Engineer: The target is a YozE family protein from Lactobacillales: MIILTFKKWLKTFESVDHPIGDLARDVLSDKDFPNKINSVEDITEYLSSKRASTAAISTAENAYLYYSLDENLVTYVNNELVWRNKN

The starting nanobody, numbered sequentially along its chain, is: EVQLVESGGGLVQAGGSLRLSCAASGFTLSLGFNYWYRQAPGKEREWVAAIYIDGNTSYADSVKGRFTISRDNSKNTVYLQMNSLKPEDTAVYYCNVLLILKGGRHLDYWGQGTQVTVSS

Predicted starting complex, target first:
């Protein structure tokens, strides 16, 4: 079950003084940022199109991995991330 | 019980190199964002480098090409290799882990810092 959207999950970092917090603030102020995110590529392609720095793109990619772990979309199997199908 | 301990700082001539280490105990480093920060006297703490769960890295523009962050998961340790050091790199260097928990909760752990002094 998905409880939070990526944008709402990222909002929990809004006051954090780290690169992920910078990302959160930028995303929340960006009216064009996609509300529906189905893959990490949805995020990284959007940010690349806006000429975001490589640090911002890397932060977003990894934030999405943590979001996916938290929402049970991905799990660890033998130190590899594996996409989990809901049945 | 959670600890981050930095080491490897010291006095070095401009153009020299240092390797900083950050050993973690009480948790697994890869369960969060691993950062290096630095703070020069009278300045705000600034982000230097990050290493992520997948091993990808990012750097502040001021150190890109000179500094390399790495992680040895078997030793639960993060490193910062600093090459071509400049006097403006003089600072206390801090290891940081932003531990990610359920629901977007997070805990912020800092080491006590290690002094790096680069003489001209």
């Amino acid at each position: 079950m998905i409880i939070l959207t990526f944008k709402k999950w990222l909002k929990t970092f809004e006051s954090v003084d780290h690169p992920i917090g910078d990302l959160a603030r930028d995303v929340l102020s960006d009216k064009d940022f996609p509300n529906k995110i189905n893959s990490v590529e949805d995020i990284t392609e959007y940010l690349s199109s806006k000429r975001a720095s490589t640090a911002a793109i890397s932060t977003a990619e990894n934030a999405y991995l943590y979001y996916s772990l938290d929402e049970n979309l991905v799990t660890y199997v033998n130190n590899e991330l594996v996409w989990r199908n809901k049945n | 019980e959670v600890q981050l301990v930095e080491s490897g700082g010291g006095l070095v001539q401009a153009g020299g190199s240092l390797r900083l280490s950050c050993a973690a105990s009480g948790f697994t480093l890869s369960l969060g964002f691993n950062y290096w920060y630095r703070q020069a006297p009278g300045k705000e703490r600034e982000w230097v480098a990050a290493i992520y769960i997948d091993g990808n890295t990012s750097y502040a523009d001021s150190v890109k090409g000179r500094f390399t962050i790495s992680r040895d998961n078997s030793k639960n340790t993060v490193y910062l290799q600093m090459n071509s050091l400049k006097p403006e790199d003089t600072a206390v260097y801090y290891c940081n882990v932003l531990l990610i928990l359920k629901g977007g909760r997070h805990l912020d752990y800092w080491g006590q810092g290690t002094q790096v002094t680069v003489s001209s």

Analyst: All structures and binding outcomes here are computed predictions, and none has been measured.

Engineer: What does Y52D do? The binder's Y52, in CDR2, lies against target S58, T59 and N62 and hydrogen-bonds to T59.

Analyst: It brings a large predicted loss, with no reliable binding pose. A short, charged aspartate probably cannot cover this helical surface as the aromatic ring does.

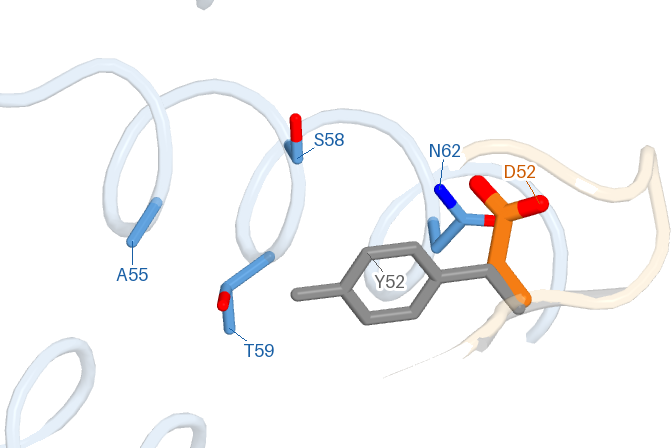
Y52D overlaid on the earlier pose near S58, T59 and N62, with the old side chain gray, the new one orange and target residues blue. Only one of the repeated predictions is pictured each time, with dashes for its possible hydrogen bonds; the description keeps to bonds found in a majority of the models.

Engineer: And F33Y/D54E/G104T? F33 contacts target I20, N62, A63 and Y66, D54 sits near the like-charged target E61, and G104's backbone hydrogen-bonds to target T12 and D70.

Analyst: Computed binding goes down, and the pose becomes uncertain. The mutations span all three CDRs, and none can be singled out.

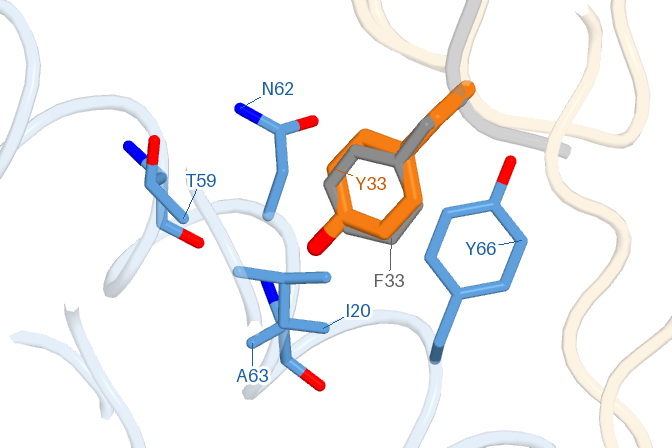
F33Y overlaid on the earlier pose, near target I20, N62, A63 and Y66.

Engineer: What about G32E, in CDR1? The glycine's backbone hydrogen-bonds to target Y66.

Analyst: Predicted binding is weaker, with no dependable pose. Glycine may allow a backbone shape or close approach that glutamate cannot.

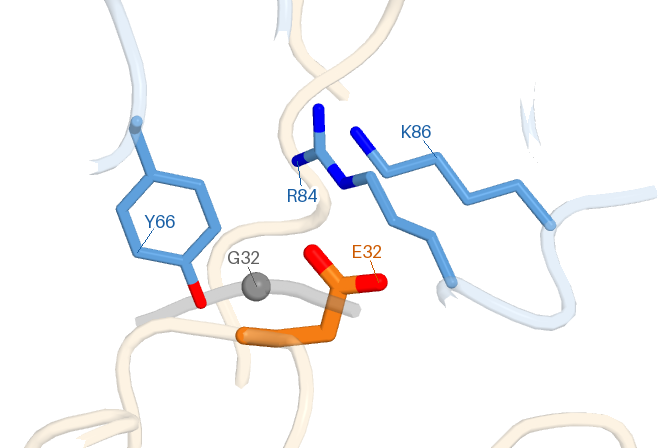
G32E with target Y66, R84 and K86.

Engineer: Next is S58Q, in CDR2. The binder's serine touches target A55 and hydrogen-bonds to the target's own S58.

Analyst: The modelled interface improves, making this the incumbent, or best design so far. Glutamine hydrogen-bonds to target T59 and the backbone of A55, probably thanks to its longer reach. Binder Y52 gives up its T59 bond and meets target Y66, while binder I53 gains a backbone bond to Y66 and contact with L69.

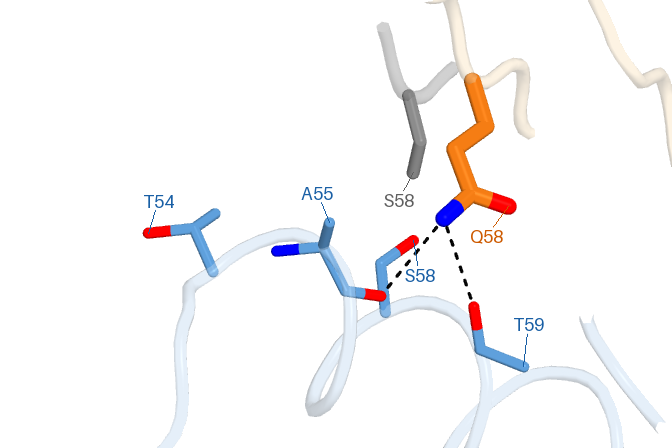
S58Q with target T54, A55, S58 and T59.

Engineer: On that background, how does Y52S/L98W/D108Y fare? Y52 now rests against target N62 and Y66, L98 against F13 and H18, and D108 hydrogen-bonds to H18.

Analyst: Computed binding falls sharply, leaving no trustworthy pose. Removing the ring at 52 is suspect, given Y52D, but the bulky CDR3 replacements could also crowd target H18.

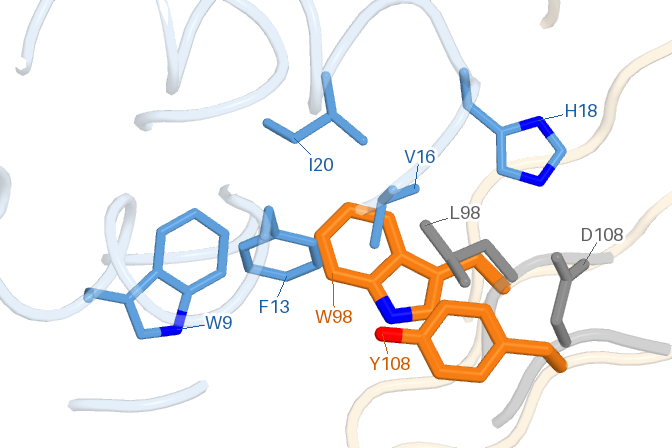
L98W/D108Y overlaid on the earlier pose, near target F13, V16 and H18.

Engineer: What about L31N? This CDR1 leucine only grazes target Y66.

Analyst: Predicted binding is essentially unchanged, so the incumbent stays. Asparagine grazes Y66 too, and binder S30 loses its backbone bond to that tyrosine at no apparent net cost.

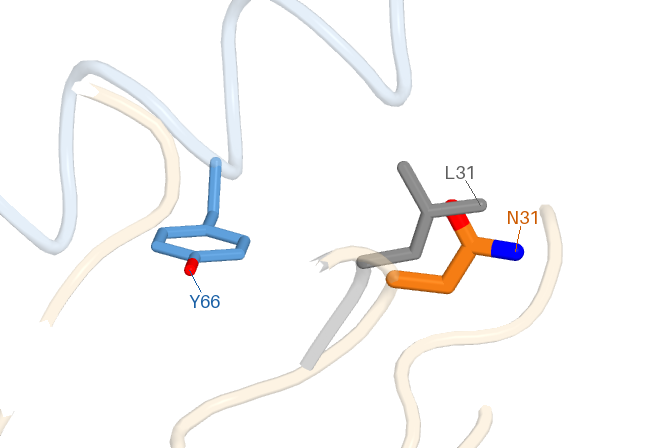
L31N beside target Y66.

Engineer: And K102R, in CDR3? The lysine brushes target D70 and N72.

Analyst: That is a predicted loss. Arginine brushes the same residues and forms no salt bridge. Binder S30's bond to Y66 disappears, but L31N tolerated that, so the contacts leave the result unexplained.

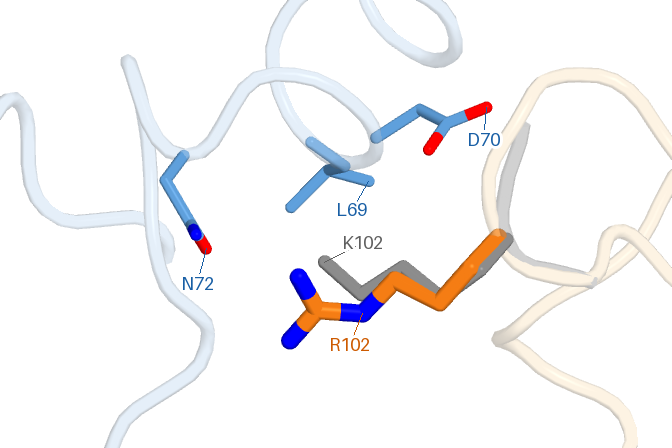
K102R near target L69, D70 and N72.

Engineer: How about L31I/N96T/G103S? L31 has marginal contact with target Y66, N96 likewise with H18, and G103's backbone hydrogen-bonds to D70.

Analyst: The modelled interface deteriorates. T96 settles against target H18 and S103 keeps the D70 bond, but binder I53 leaves target L81 and S30 loses its Y66 bond. The loops may be shifting, though no single mutation can be blamed.

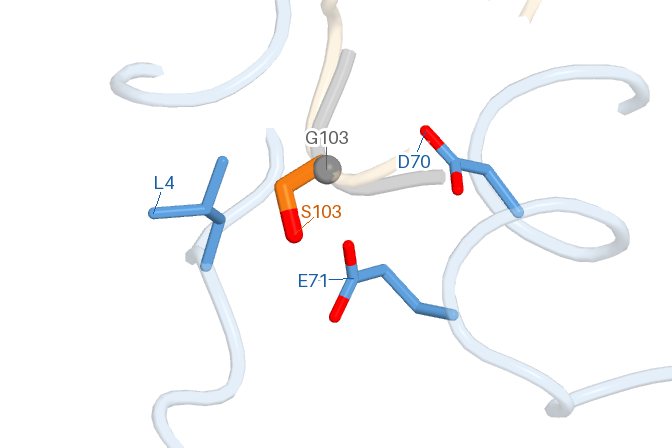
G103S with target L4, D70 and E71.

Engineer: What does Y52M do to the site where tyrosine meets target N62 and Y66?

Analyst: It is predicted to diminish binding greatly, and no convincing pose emerges. Methionine is sizeable and hydrophobic, yet fares badly like aspartate, suggesting that tyrosine's flat ring or its hydroxyl matters.

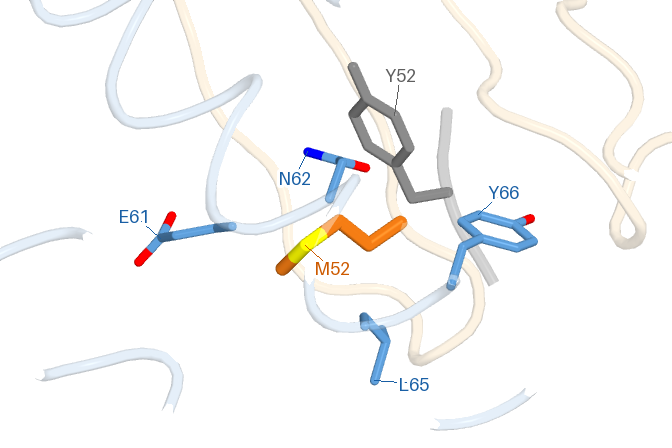
Y52M with target E61, N62, L65 and Y66.

Engineer: And H106Y, in CDR3? The histidine contacts target F13 and hydrogen-bonds to the backbone of T12.

Analyst: Predicted binding is much weaker. Tyrosine touches target F13 and V16 but lacks the T12 bond, and a new bond from binder N96 to target H18 does not compensate. Histidine's smaller ring, with its nitrogen donor, may fit better here.

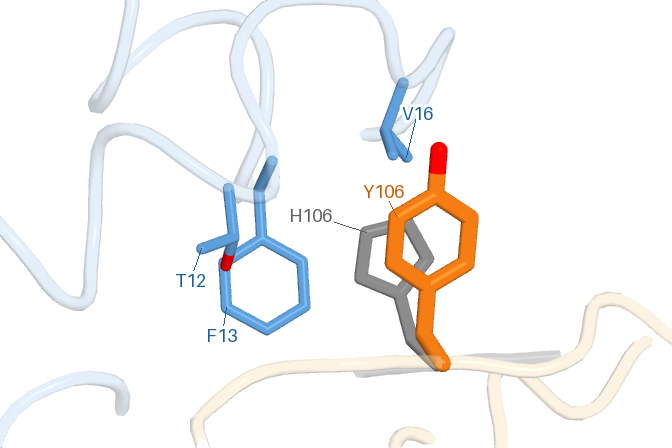
H106Y with target T12, F13 and V16.

Engineer: What about D54R? In the incumbent, this CDR2 aspartate lies against target L65.

Analyst: Computed binding drops. Arginine keeps the L65 contact, and binder N56 even gains a hydrogen bond to target N62, so the contacts offer no clear reason.

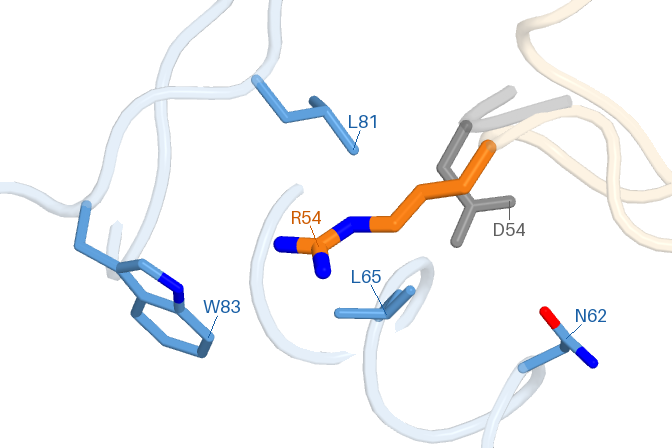
D54R with target N62, L65, L81 and W83.

Engineer: How does L29F/L31N/I100R do? L29 has no stable target contact, L31 skims target Y66, and I100, in CDR3, leans on F13.

Analyst: It yields a predicted gain and becomes the incumbent. R100 keeps target F13, reaches Y66 and forms a salt bridge with D70. Arginine's long stem suits aromatic neighbors while its charged tip meets the acid. That is the likeliest cause, since F29 and N31 make no lasting contact and L31N alone was neutral, but I100R is not tested separately.

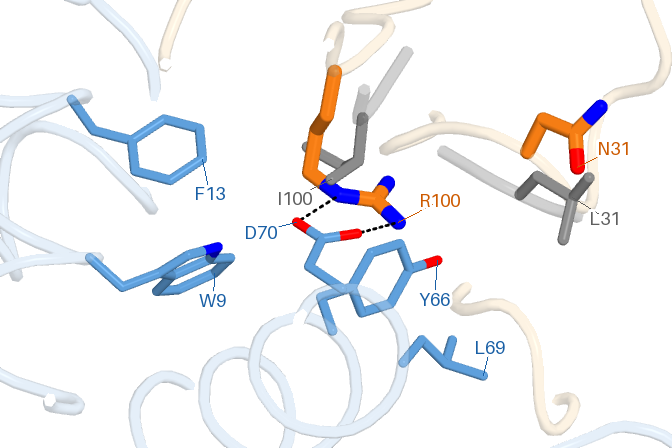
I100R and L31N with target F13, Y66 and D70.

Engineer: From there, what about S30L? This CDR1 serine now has no consistent contact with the target.

Analyst: It is predicted to boost binding and is carried forward. Leucine rests against target Y76, probably extending the hydrophobic contact onto that strand. Binder Q58 also gains a hydrogen bond to target S58.

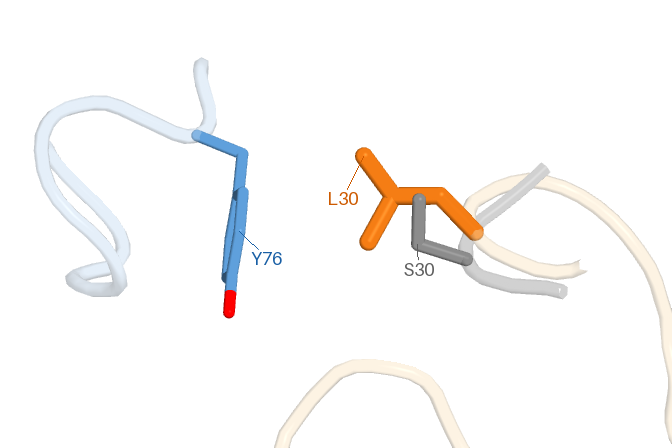
S30L beside target Y76.

Engineer: And D108S? This CDR3 aspartate sits against target H18 and hydrogen-bonds to it.

Analyst: Predicted binding weakens. Serine makes no steady contact, and in the binder's framework Y37 loses its bond to H18 while W110 loses touch with it. The aspartate seems to hold a cluster together around that histidine.

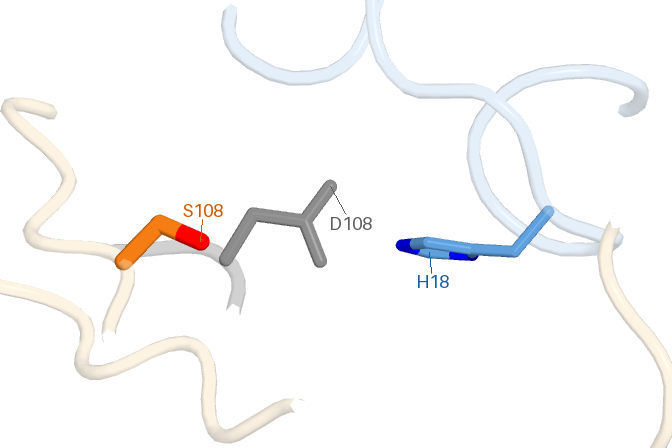
D108S beside target H18.

Engineer: What about N31K? The incumbent's asparagine only just reaches target Y66.

Analyst: The result is a predicted loss. Lysine skims target Y66, L69 and D70, while binder R100 loses its close packing against Y66 and D70. A second positive side chain here may disturb the arginine.

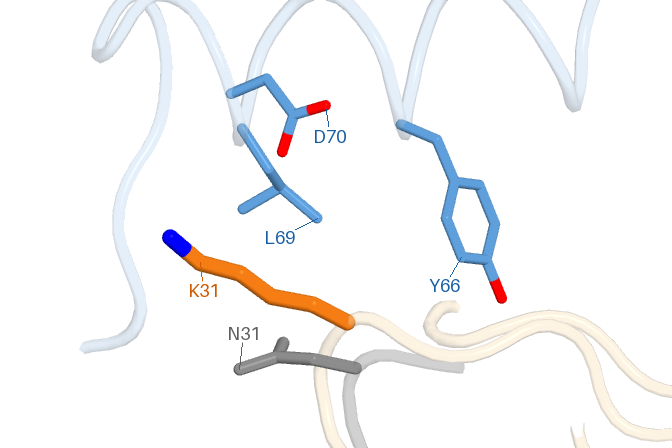
N31K near target Y66, L69 and D70.

Engineer: And D108I, replacing the aspartate bonded to target H18?

Analyst: The modelled interface deteriorates severely. Isoleucine holds no stable contact, binder Y37 comes away from H18, and binder Y35 leaves target P19. Neither serine nor isoleucine preserves the cluster, which suggests that H18 needs the carboxylate as a partner.

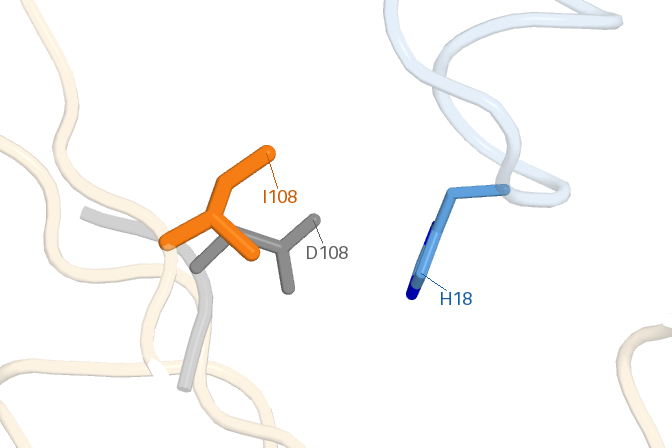
D108I beside target H18.

Engineer: Which design is best overall?

Analyst: The one carrying L29F/S30L/L31N/S58Q/I100R. Its predicted binding is far stronger than the starting nanobody's, though confidence in the modelled interface is only moderate.

Its sequence is: EVQLVESGGGLVQAGGSLRLSCAASGFTFLNGFNYWYRQAPGKEREWVAAIYIDGNTQYADSVKGRFTISRDNSKNTVYLQMNSLKPEDTAVYYCNVLLRLKGGRHLDYWGQGTQVTVSS

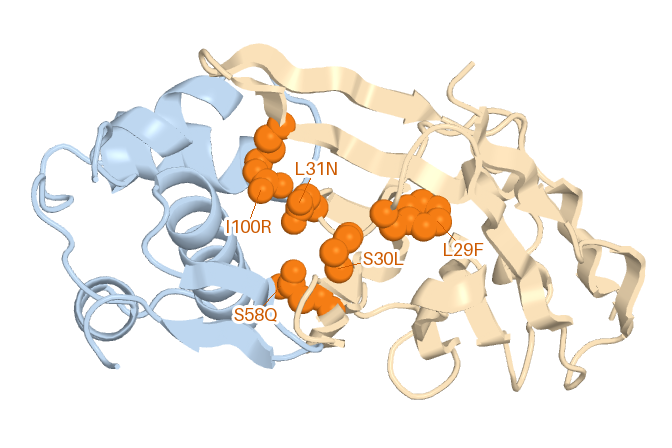
The final complex, with the target pale blue, the binder pale orange and side chains that differ from the start as orange spheres.

Engineer: So what does this target want from a binder?

Analyst: The predictions favor aromatic and hydrophobic cover over its helices. Binder Y52 lies against target N62 and Y66, F33 against F13, I20 and Y66, and I53 against L65, Y66, L69 and Y76, with L30 also reaching Y76. Binder G32 and I53 add backbone bonds to Y66.

They also favor well-placed polar partners: glutamine at 58 for target A55, S58 and T59, a compact histidine at 106 beside T12 and F13, and probably arginine at 100 for D70. Target H18 is best served by aspartate at 108 and tyrosine at 37, surrounded by binder Y35, L98 and W110.

They argue most strongly against replacing Y52 or D108, or enlarging H106 to tyrosine. Glutamate at 32, lysine at 31 and arginine at 54 or 102 are also disfavored, so being near an acidic target residue is not enough to justify a positive side chain.